The site on this minor capsid protein from Bacillales posed a mixed chemical problem. Tryptophan, phenylalanine and aliphatic side chains lay among arginines and carboxylates, so a binder had to cover nonpolar surface while accommodating charges of both signs.

Target sequence: MRIGPLPKRWLIHSIEYYEYLGEDDWSNPIYDDPIVIKNVRFDNSTVFSRDTTQTKVLADAVIFVDVTHSDPVLDFKERSKIQFNGRDMILQKVIPCFYPHKNEVRHYELEVI

Starting antibody Fv: VH: QVQLQESGPGLVAPSQSLSITCTVSGFSLTYYEDNWVRQPPGKGLEWLGMIDSDGFLAYNSALKSRLSISKDNSKSQVFLKMNSLHTDDTARYYCARAEFMGMRYWGQGTTVTVSS VL: DIVLTQSPASLSASVGETVTITCRASGNIDKLLAWYQQKQGKSPQLLVYYASRLADGVPSRFSGSGSGTQYSLKINSLQPDDFGSYYCQHVYDDTRTFGGGTKLEIK

Predicted structure:
């Protein structure tokens, strides 16, 4: 029985991560130079609100970054820009997912739109 | 779009062997798992085993001694062989492909009846 | 080996009702769980993966939730097309074991 990181064979993608550094005088975002992150999984899955009278898109995709297999693993910041296959997306939420038996992050789920 | 189609013998005698071919067409990612799943009449789904895009094999431990899964990438085909058939092996046999979590693409299934 | 126990085994409901089906794992599977729908005479279809993510083309009235050993599939506002069997399945290890199924019947 496997209790470990996400299988490396699932982590077939690379992304470019542009860290959010703040805004200029006109409220335009400023980003750092890109960092390429290898061995991630880009999962193009639309997340909707559960309100039956109003549908709201919460995320267009989730990126799985595995602490063991992905390279590099960063201190991800909301509002950062992520590029995959020519698609620019904004990092909405960083979800740390822990190992069940220790206080260590196993992987991150990066929700983007 | 990925499509799968099973082809099997229909009727097989007990103690003989079952061979089923799954033919896969359409686009897929570089990593995938091709699974065999069966369903006896009126019963639930039973996973039999899988072969992934790298040739890694996994089997249902209860059936492992009777099962063999292989593939021919040049023909985009996956094969299931099951030896020493019993009447209890009567079922609809499916092939299904997973590219990530969960079997996204399913064939229509082929019914195999094990009867004298 | 991870064993998945679904409940209830069968369920009757009317169009327009909301139903919940549960799947309990014998050990922590860390959201590595999928849900399938099978209409009578048809192949199974993936509904939910990673416990809560909807597969392409699945209506938003379907939802999955859970973590650890306890998982649920909820169907809001049942439609006539929703009746059939539902299966959970783990992808936690190298095996892909299914739960025993839940048959959803029209009342």
């Amino acid at each position: 029985m496997r209790i470990g990181p996400l299988p490396k064979r699932w982590l077939i993608h690379s992304i470019e991560y542009y860290e959010y550094l703040g805004e200029d005088d006109w409220s335009n975002p400023i980003y750092d130079d890109p960092i390429v992150i290898k061995n991630v999984r880009f999962d193009n899955s639309t997340v909707f609100s559960r309100d039956t009278t109003q549908t709201k898109v919460l995320a267009d995709a989730v990126i799985f970054v595995d602490v063991t297999h992905s390279d590099p693993v960063l201190d991800f910041k909301e509002r950062s820009k992520i590029q995959f296959n020519g698609r620019d997306m904004i990092l909405q939420k960083v979800i740390p997912c822990f190992y069940p038996h220790k206080n260590e992050v196993r992987h991150y789920e990066l929700e983007v739109i | 779009q990925v499509q799968l189609q099973e082809s099997g013998p229909g009727l097989v005698a007990p103690s003989q062997s079952l061979s089923i071919t799954c033919t896969v067409s359409g686009f897929s990612l570089t990593y995938y798992e091709d699974n065999w799943v069966r369903q006896p009449p009126g019963k639930g789904l039973e996973w039999l085993g899988m072969i992934d895009s790298d040739g890694f094999l996994a089997y249902n431990s209860a059936l492992k001694s009777r099962l063999s899964i292989s593939k021919d990438n040049s023909k985009s085909q996956v094969f299931l062989k099951m030896n020493s058939l019993h009447t209890d092996d009567t079922a609809r046999y499916y092939c299904a492909r997973a590219e990530f979590m969960g079997m996204r693409y399913w064939g229509q299934g082929t019914t195999v009846t094990v009867s004298s | 080996d991870i064993v998945l126990t679904q409940s209830p085994a069968s369920l009757s409901a009317s169009v327009g009702e909301t139903v919940t089906i549960t799947c309990r794992a014998s050990g922590n599977i860390d959201k590595l769980l999928a849900w399938y729908q099978q209409k009578q005479g048809k192949s199974p279809q993936l509904l939910v993966y990673y416990a809560s993510r909807l597969a392409d083309g699945v209506p938003s009235r379907f939802s999955g939730s859970g973590s650890g050993t306890q998982y649920s599939l909820k169907i809001n506002s049942l439609q006539p097309d929703d009746f059939g069997s539902y299966y959970c399945q783990h992808v936690y290890d190298d095996t892909r074991t299914f739960g025993g199924g839940t048959k959803l019947e029209i009342k």

All structures and changes in binding were computed, and none was confirmed by measurement. The prefixes H: and L: mark the binder's heavy and light chains, target residues have no prefix, and numbering is sequential along each chain.

## Mutant 1

H:Glu99Asp with L:Tyr92Phe was a large predicted regression from the starting design. H:Glu99 had made a backbone hydrogen bond to Arg41, while L:Tyr92 had touched Met1 and Ile3 and hydrogen-bonded to the Arg2 backbone. The mutant had no reliable pose, and the effects of the shorter acid and the missing hydroxyl could not be separated.

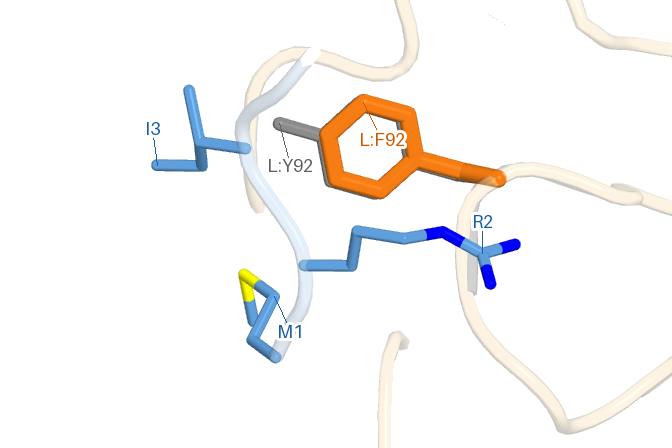
L:Tyr92Phe laid onto the earlier pose near Met1, Arg2 and Ile3, with the old side chain gray, the new one orange and target residues blue. In every panel, a dashed line is a polar contact in that particular model; the description keeps to bonds found in a majority of the models.

## Mutant 2

After L:Tyr49Lys and L:Tyr50Gly, predicted affinity was far lower. Framework residue L:Tyr49 had hydrogen-bonded to Asp43 and Ser45. In CDR-L2, L:Tyr50 had rested against Phe64 and Glu109 and hydrogen-bonded to His107 and Glu109. With both rings gone, the binder could not be placed confidently.

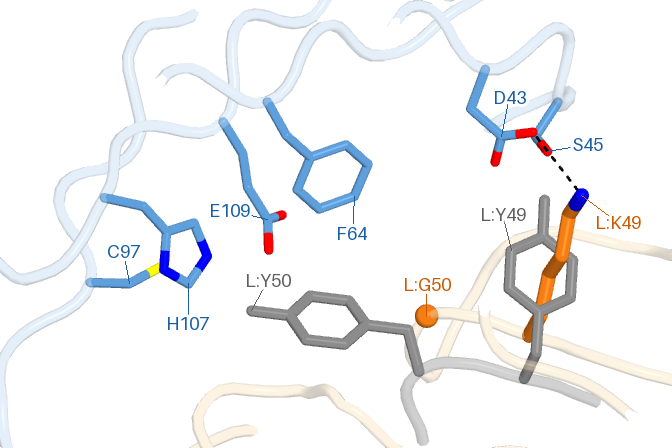
L:Tyr49Lys and L:Tyr50Gly near Asp43, Ser45, Phe64 and Glu109.

## Mutant 3

L:Arg96His was a much weaker predicted binder. The CDR-L3 arginine had only grazed Trp10, and histidine made no steady contact. H:Leu29 lost contact with Ile12, but these small changes did not explain the decline.

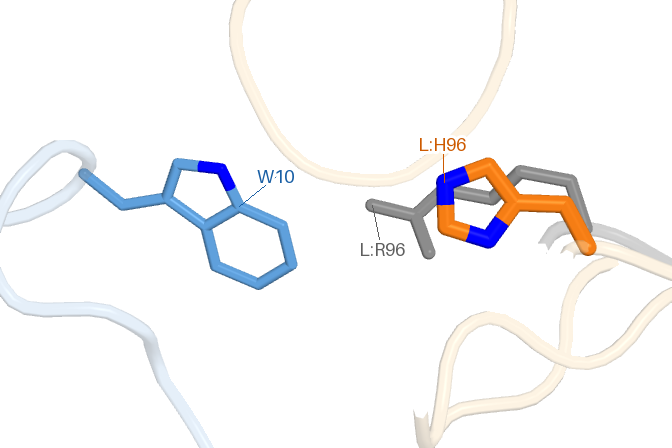
L:Arg96His near Trp10.

## Mutant 4

With L:Tyr50Ile, predicted binding moved sharply downward, and no reliable pose emerged. Isoleucine lacked both the ring that had met Phe64 and the hydroxyl available to His107 and Glu109, suggesting that hydrophobic character alone was insufficient here.

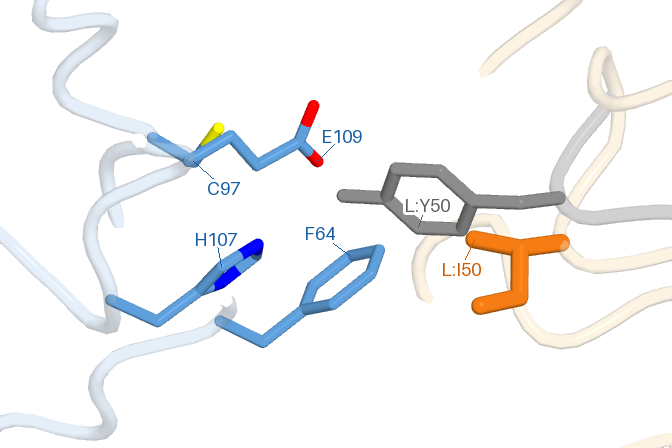
L:Tyr50Ile near Phe64, His107 and Glu109.

## Mutant 5

All told, L:Leu32Glu with L:Asp93Tyr was predicted to bind far more weakly. L:Leu32 in CDR-L1 had lain against Trp10, whereas L:Asp93 in CDR-L3 had no steady contact. A carboxylate beside the indole may have been costly, but the pose was uncertain and neither mutation was isolated.

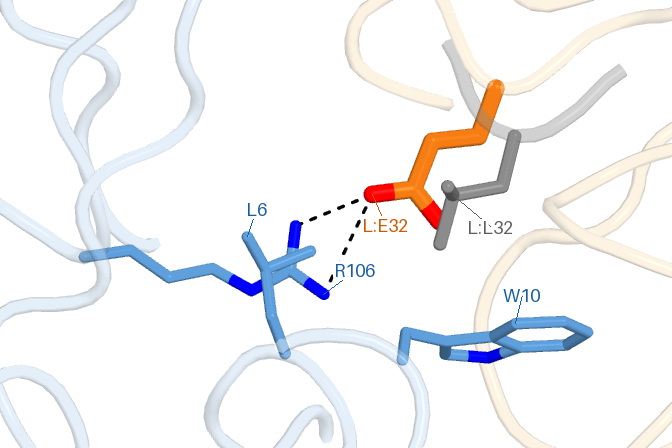
L:Leu32Glu near Leu6, Trp10 and Arg106.

## Mutant 6

With H:Glu99Trp in place, the modelled binder held the target much more loosely and had no dependable pose. The bulky indole may have disturbed CDR-H3 and its backbone hydrogen bond to Arg41.

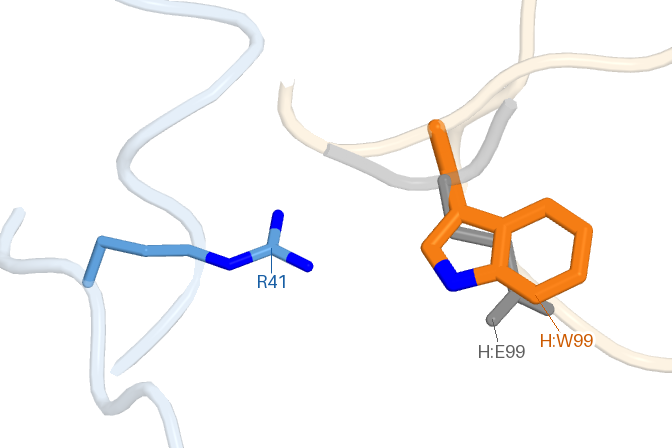
H:Glu99Trp near Arg41.

## Mutant 7

L:Arg96Tyr was a predicted improvement and became the current lead. Arginine's marginal contact with Trp10 disappeared, and tyrosine, like histidine, made no steady replacement. Elsewhere, L:Asn28 reached Pro100, and L:Tyr92 gained packing and a hydrogen bond at the Gly4 backbone. Contacts from H:Leu29 to Ile12, H:Tyr31 to Trp10 and L:Tyr92 to Met1 were lost. The benefit was probably indirect, perhaps through the larger ring repositioning CDR-L3.

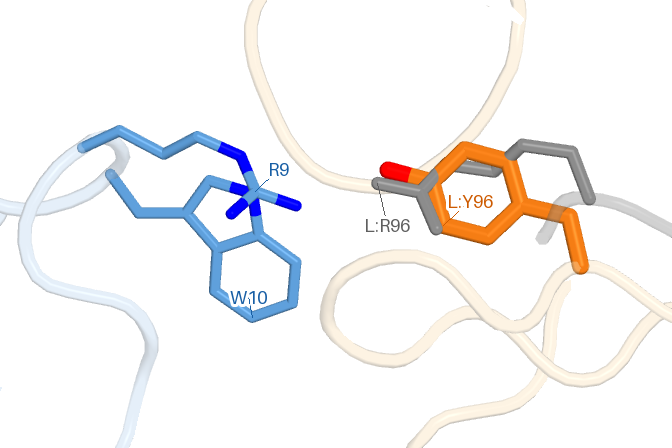
L:Arg96Tyr near Arg9 and Trp10.

## Mutant 8

After L:Leu32Phe, predicted affinity fell far below that of the current lead. Leucine had touched Ile3 and Trp10, while phenylalanine met Leu6, Trp10 and Arg106. L:Asp94 gained a salt bridge to Arg9, but L:Tyr92 lost its hydrogen bonds to the Gly4 and Pro5 backbone, which may have outweighed the gains.

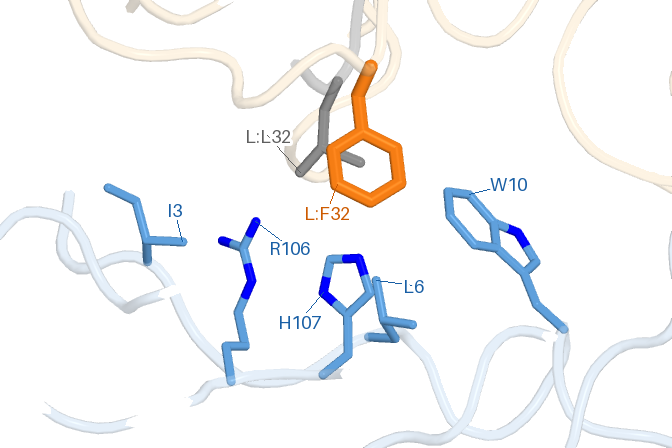
L:Leu32Phe near Ile3, Leu6, Trp10 and Arg106.

## Mutant 9

L:Asn28Thr with L:Arg53Glu was a much weaker predicted binder. In CDR-L1, threonine kept the Pro100 contact and added Ile3. L:Arg53 in CDR-L2 had formed a salt bridge with Asp43, hydrogen-bonded to the Asp43 and Asp60 backbone, and touched Val62. Glutamate merely brushed Ser45 and Thr46. Charge reversal near Asp43 seemed the likelier cause, although it was not tested alone.

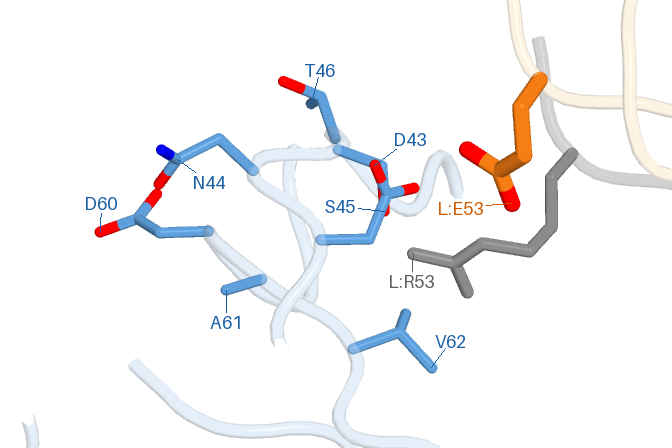
L:Arg53Glu near Asp43, Ser45, Asp60 and Val62.

## Mutant 10

With L:Tyr50Val and L:Arg53Tyr, predicted binding moved downward. Of L:Tyr50's partners, valine kept only Phe64. L:Tyr53 gave up the Asp43 salt bridge but contacted Val47, Val62, Phe64 and Glu109, hydrogen-bonding to the last, while H:Arg104 paired with Asp43. The new tyrosine may have partly replaced the old one, limiting the loss.

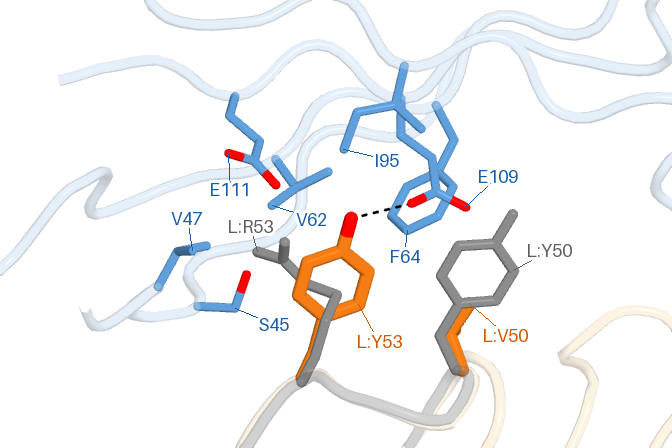
L:Tyr50Val and L:Arg53Tyr near Val47, Val62, Phe64 and Glu109.

## Mutant 11

Overall, L:Leu54Arg was predicted to bind about as well as the current lead, which was retained. Both residues barely reached Ser45 from CDR-L2, so the added charge apparently had little to act on.

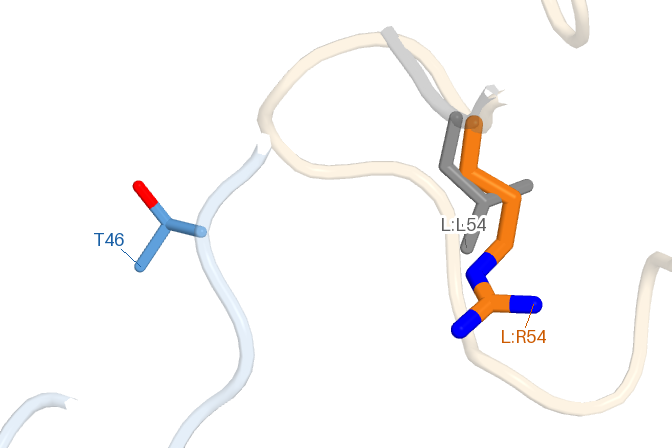
L:Leu54Arg near Thr46.

## Mutant 12

Once L:Leu32Met was introduced, modelled binding was much looser. Methionine kept Trp10 but lost Ile3, L:Tyr92 released Gly4, and L:Arg53 lost its bond to the Asp43 backbone. Despite a new salt bridge from L:Asp94 to Arg9, the flexible side chain may have supported the surrounding interface less well.

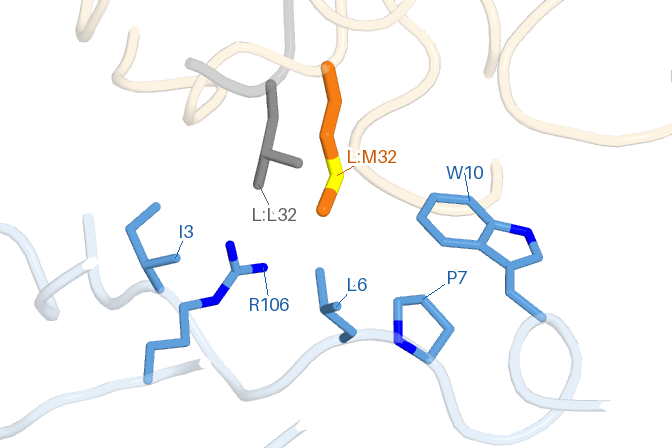
L:Leu32Met near Ile3, Leu6 and Trp10.

## Mutant 13

L:Tyr50Arg was a large predicted regression and gave no reliable pose. Arginine could in principle pair with Glu109, but it apparently could not reproduce tyrosine's combination of packing against Phe64 and hydrogen bonding to His107 and Glu109.

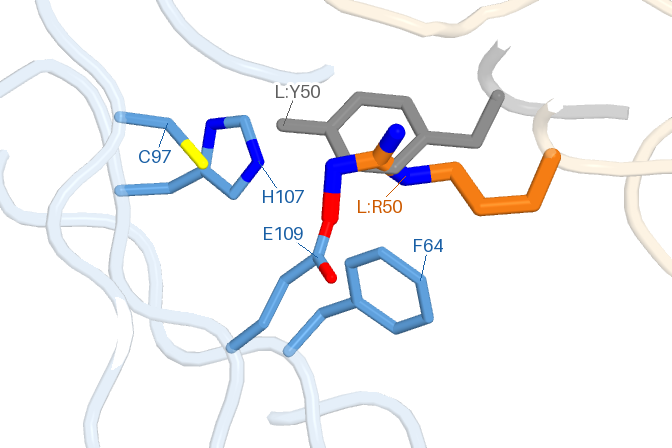
L:Tyr50Arg near Phe64, His107 and Glu109.

## Mutant 14

After H:Met101Phe, computed affinity was far lower. Both CDR-H3 residues lay against Trp10, so the contacts did not explain the result. A rigid ring may have fitted less well than methionine.

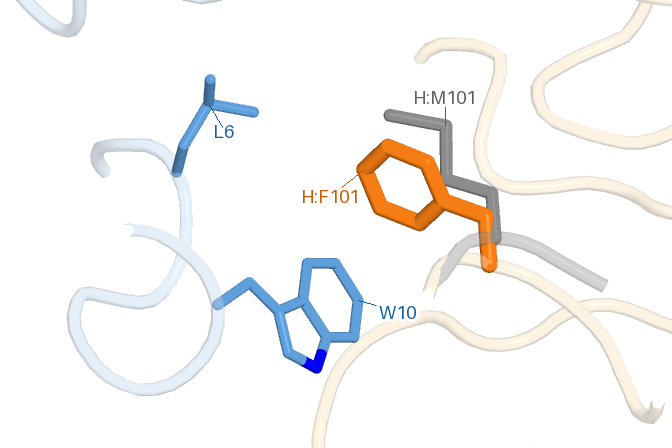
H:Met101Phe near Leu6 and Trp10.

## Mutant 15

H:Asp52Lys was a much weaker predicted binder. The CDR-H2 aspartate had only grazed Arg9 in the current lead, but lysine brought a like charge close to it, making repulsion a plausible cause. Contacts also shifted elsewhere: H:Tyr31 and L:Val91 met Trp10, while L:Tyr50 lost its packing against Glu109.

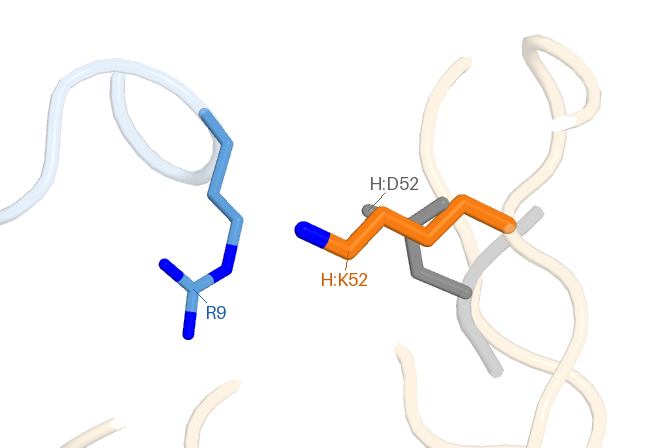
H:Asp52Lys near Arg9.

## Mutant 16

With H:Phe100Ile, predicted binding dropped steeply, and the pose became uncertain. This CDR-H3 ring had spanned Trp10, Arg41, Asp43 and Phe64, a surface that the smaller, branched isoleucine probably could not cover.

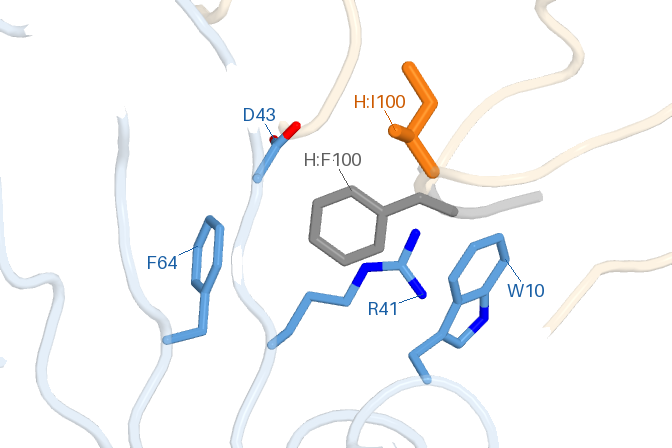
H:Phe100Ile near Trp10, Arg41, Asp43 and Phe64.

## Mutant 17

All told, L:Leu32Phe with L:Asp93Tyr was predicted to bind more strongly and became the current lead. L:Phe32 kept leucine's contacts with Ile3 and Trp10 and added Leu6 and Arg106. In the previous lead, L:Asp93 had made a salt bridge and a backbone hydrogen bond to Arg9. Tyrosine instead lay against Pro7 and Arg9 and hydrogen-bonded to the latter, and H:Tyr31 regained Trp10.

Since L:Leu32Phe alone had fared poorly, L:Asp93Tyr made the difference in this background, perhaps by letting the ring fit while L:Tyr92 kept its bonds to the target backbone. L:Asp93Tyr was never tested alone, and its pairing with L:Leu32Glu had been unfavorable.

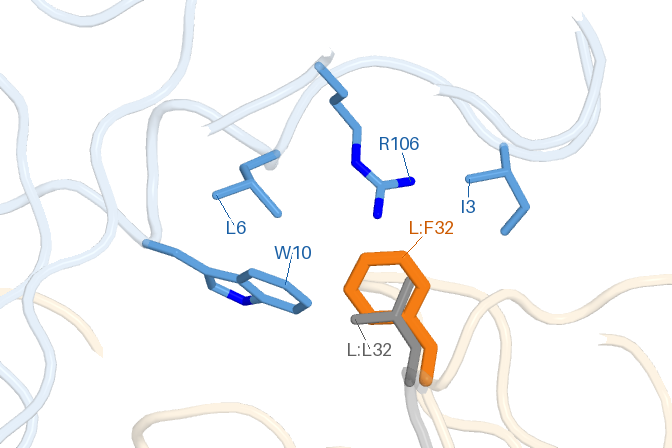
L:Leu32Phe near Ile3, Leu6, Trp10 and Arg106.

## Mutant 18

With L:Tyr49His in place, modelled binding was looser. Histidine kept the hydrogen bond to Asp43 but no longer packed against it. That packing may have been worth more than the salt bridge gained between L:Lys31 and Glu109.

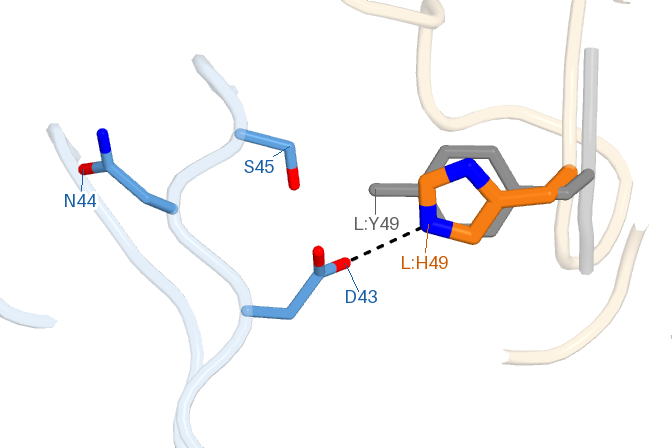
L:Tyr49His near Asp43, Asn44 and Ser45.

## Final design and target preferences

The best design was mutant 17, which carried L:Leu32Phe, L:Asp93Tyr and L:Arg96Tyr and was predicted to bind far better than the starting Fv, with a confidently modelled interface.

Final sequence: VH: QVQLQESGPGLVAPSQSLSITCTVSGFSLTYYEDNWVRQPPGKGLEWLGMIDSDGFLAYNSALKSRLSISKDNSKSQVFLKMNSLHTDDTARYYCARAEFMGMRYWGQGTTVTVSS VL: DIVLTQSPASLSASVGETVTITCRASGNIDKFLAWYQQKQGKSPQLLVYYASRLADGVPSRFSGSGSGTQYSLKINSLQPDDFGSYYCQHVYYDTYTFGGGTKLEIK

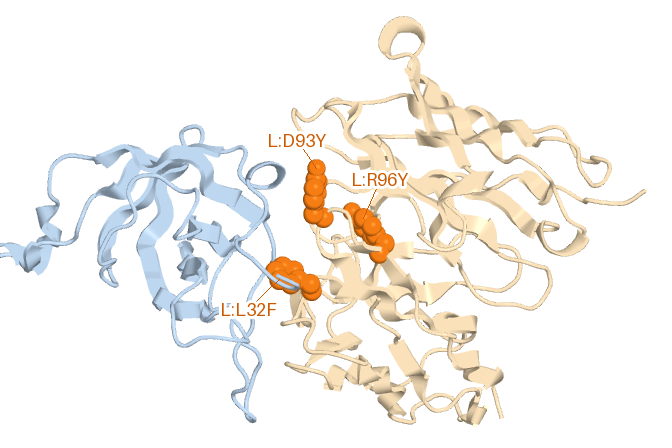
The final complex, with the target pale blue, the binder pale orange and side chains that differ from the start as orange spheres.

The predictions favored an aromatic core, with H:Phe100 spanning Trp10 and Phe64, the flexible H:Met101 beside it, and L:Phe32 on Trp10 when accompanied by L:Tyr93 at Pro7 and Arg9. Around that core they favored tyrosines that both packed and hydrogen-bonded: L:Tyr49 at Asp43, L:Tyr50 at Phe64, His107 and Glu109, and L:Tyr92 along the target's N-terminal loop. L:Tyr96 helped without a steady contact of its own. Charges in the favored design were complementary, with H:Asp52 at Arg9, L:Arg53 at Asp43 and the untested L:Asp30 at Arg106.

The predictions argued against placing like charges beside Arg9 or Asp43, replacing the rings of H:Phe100 or L:Tyr50 with nonaromatic side chains, and disturbing H:Glu99, whose backbone held Arg41. They also disfavored new contacts that came at the expense of L:Tyr92's hydrogen bonds to the target backbone.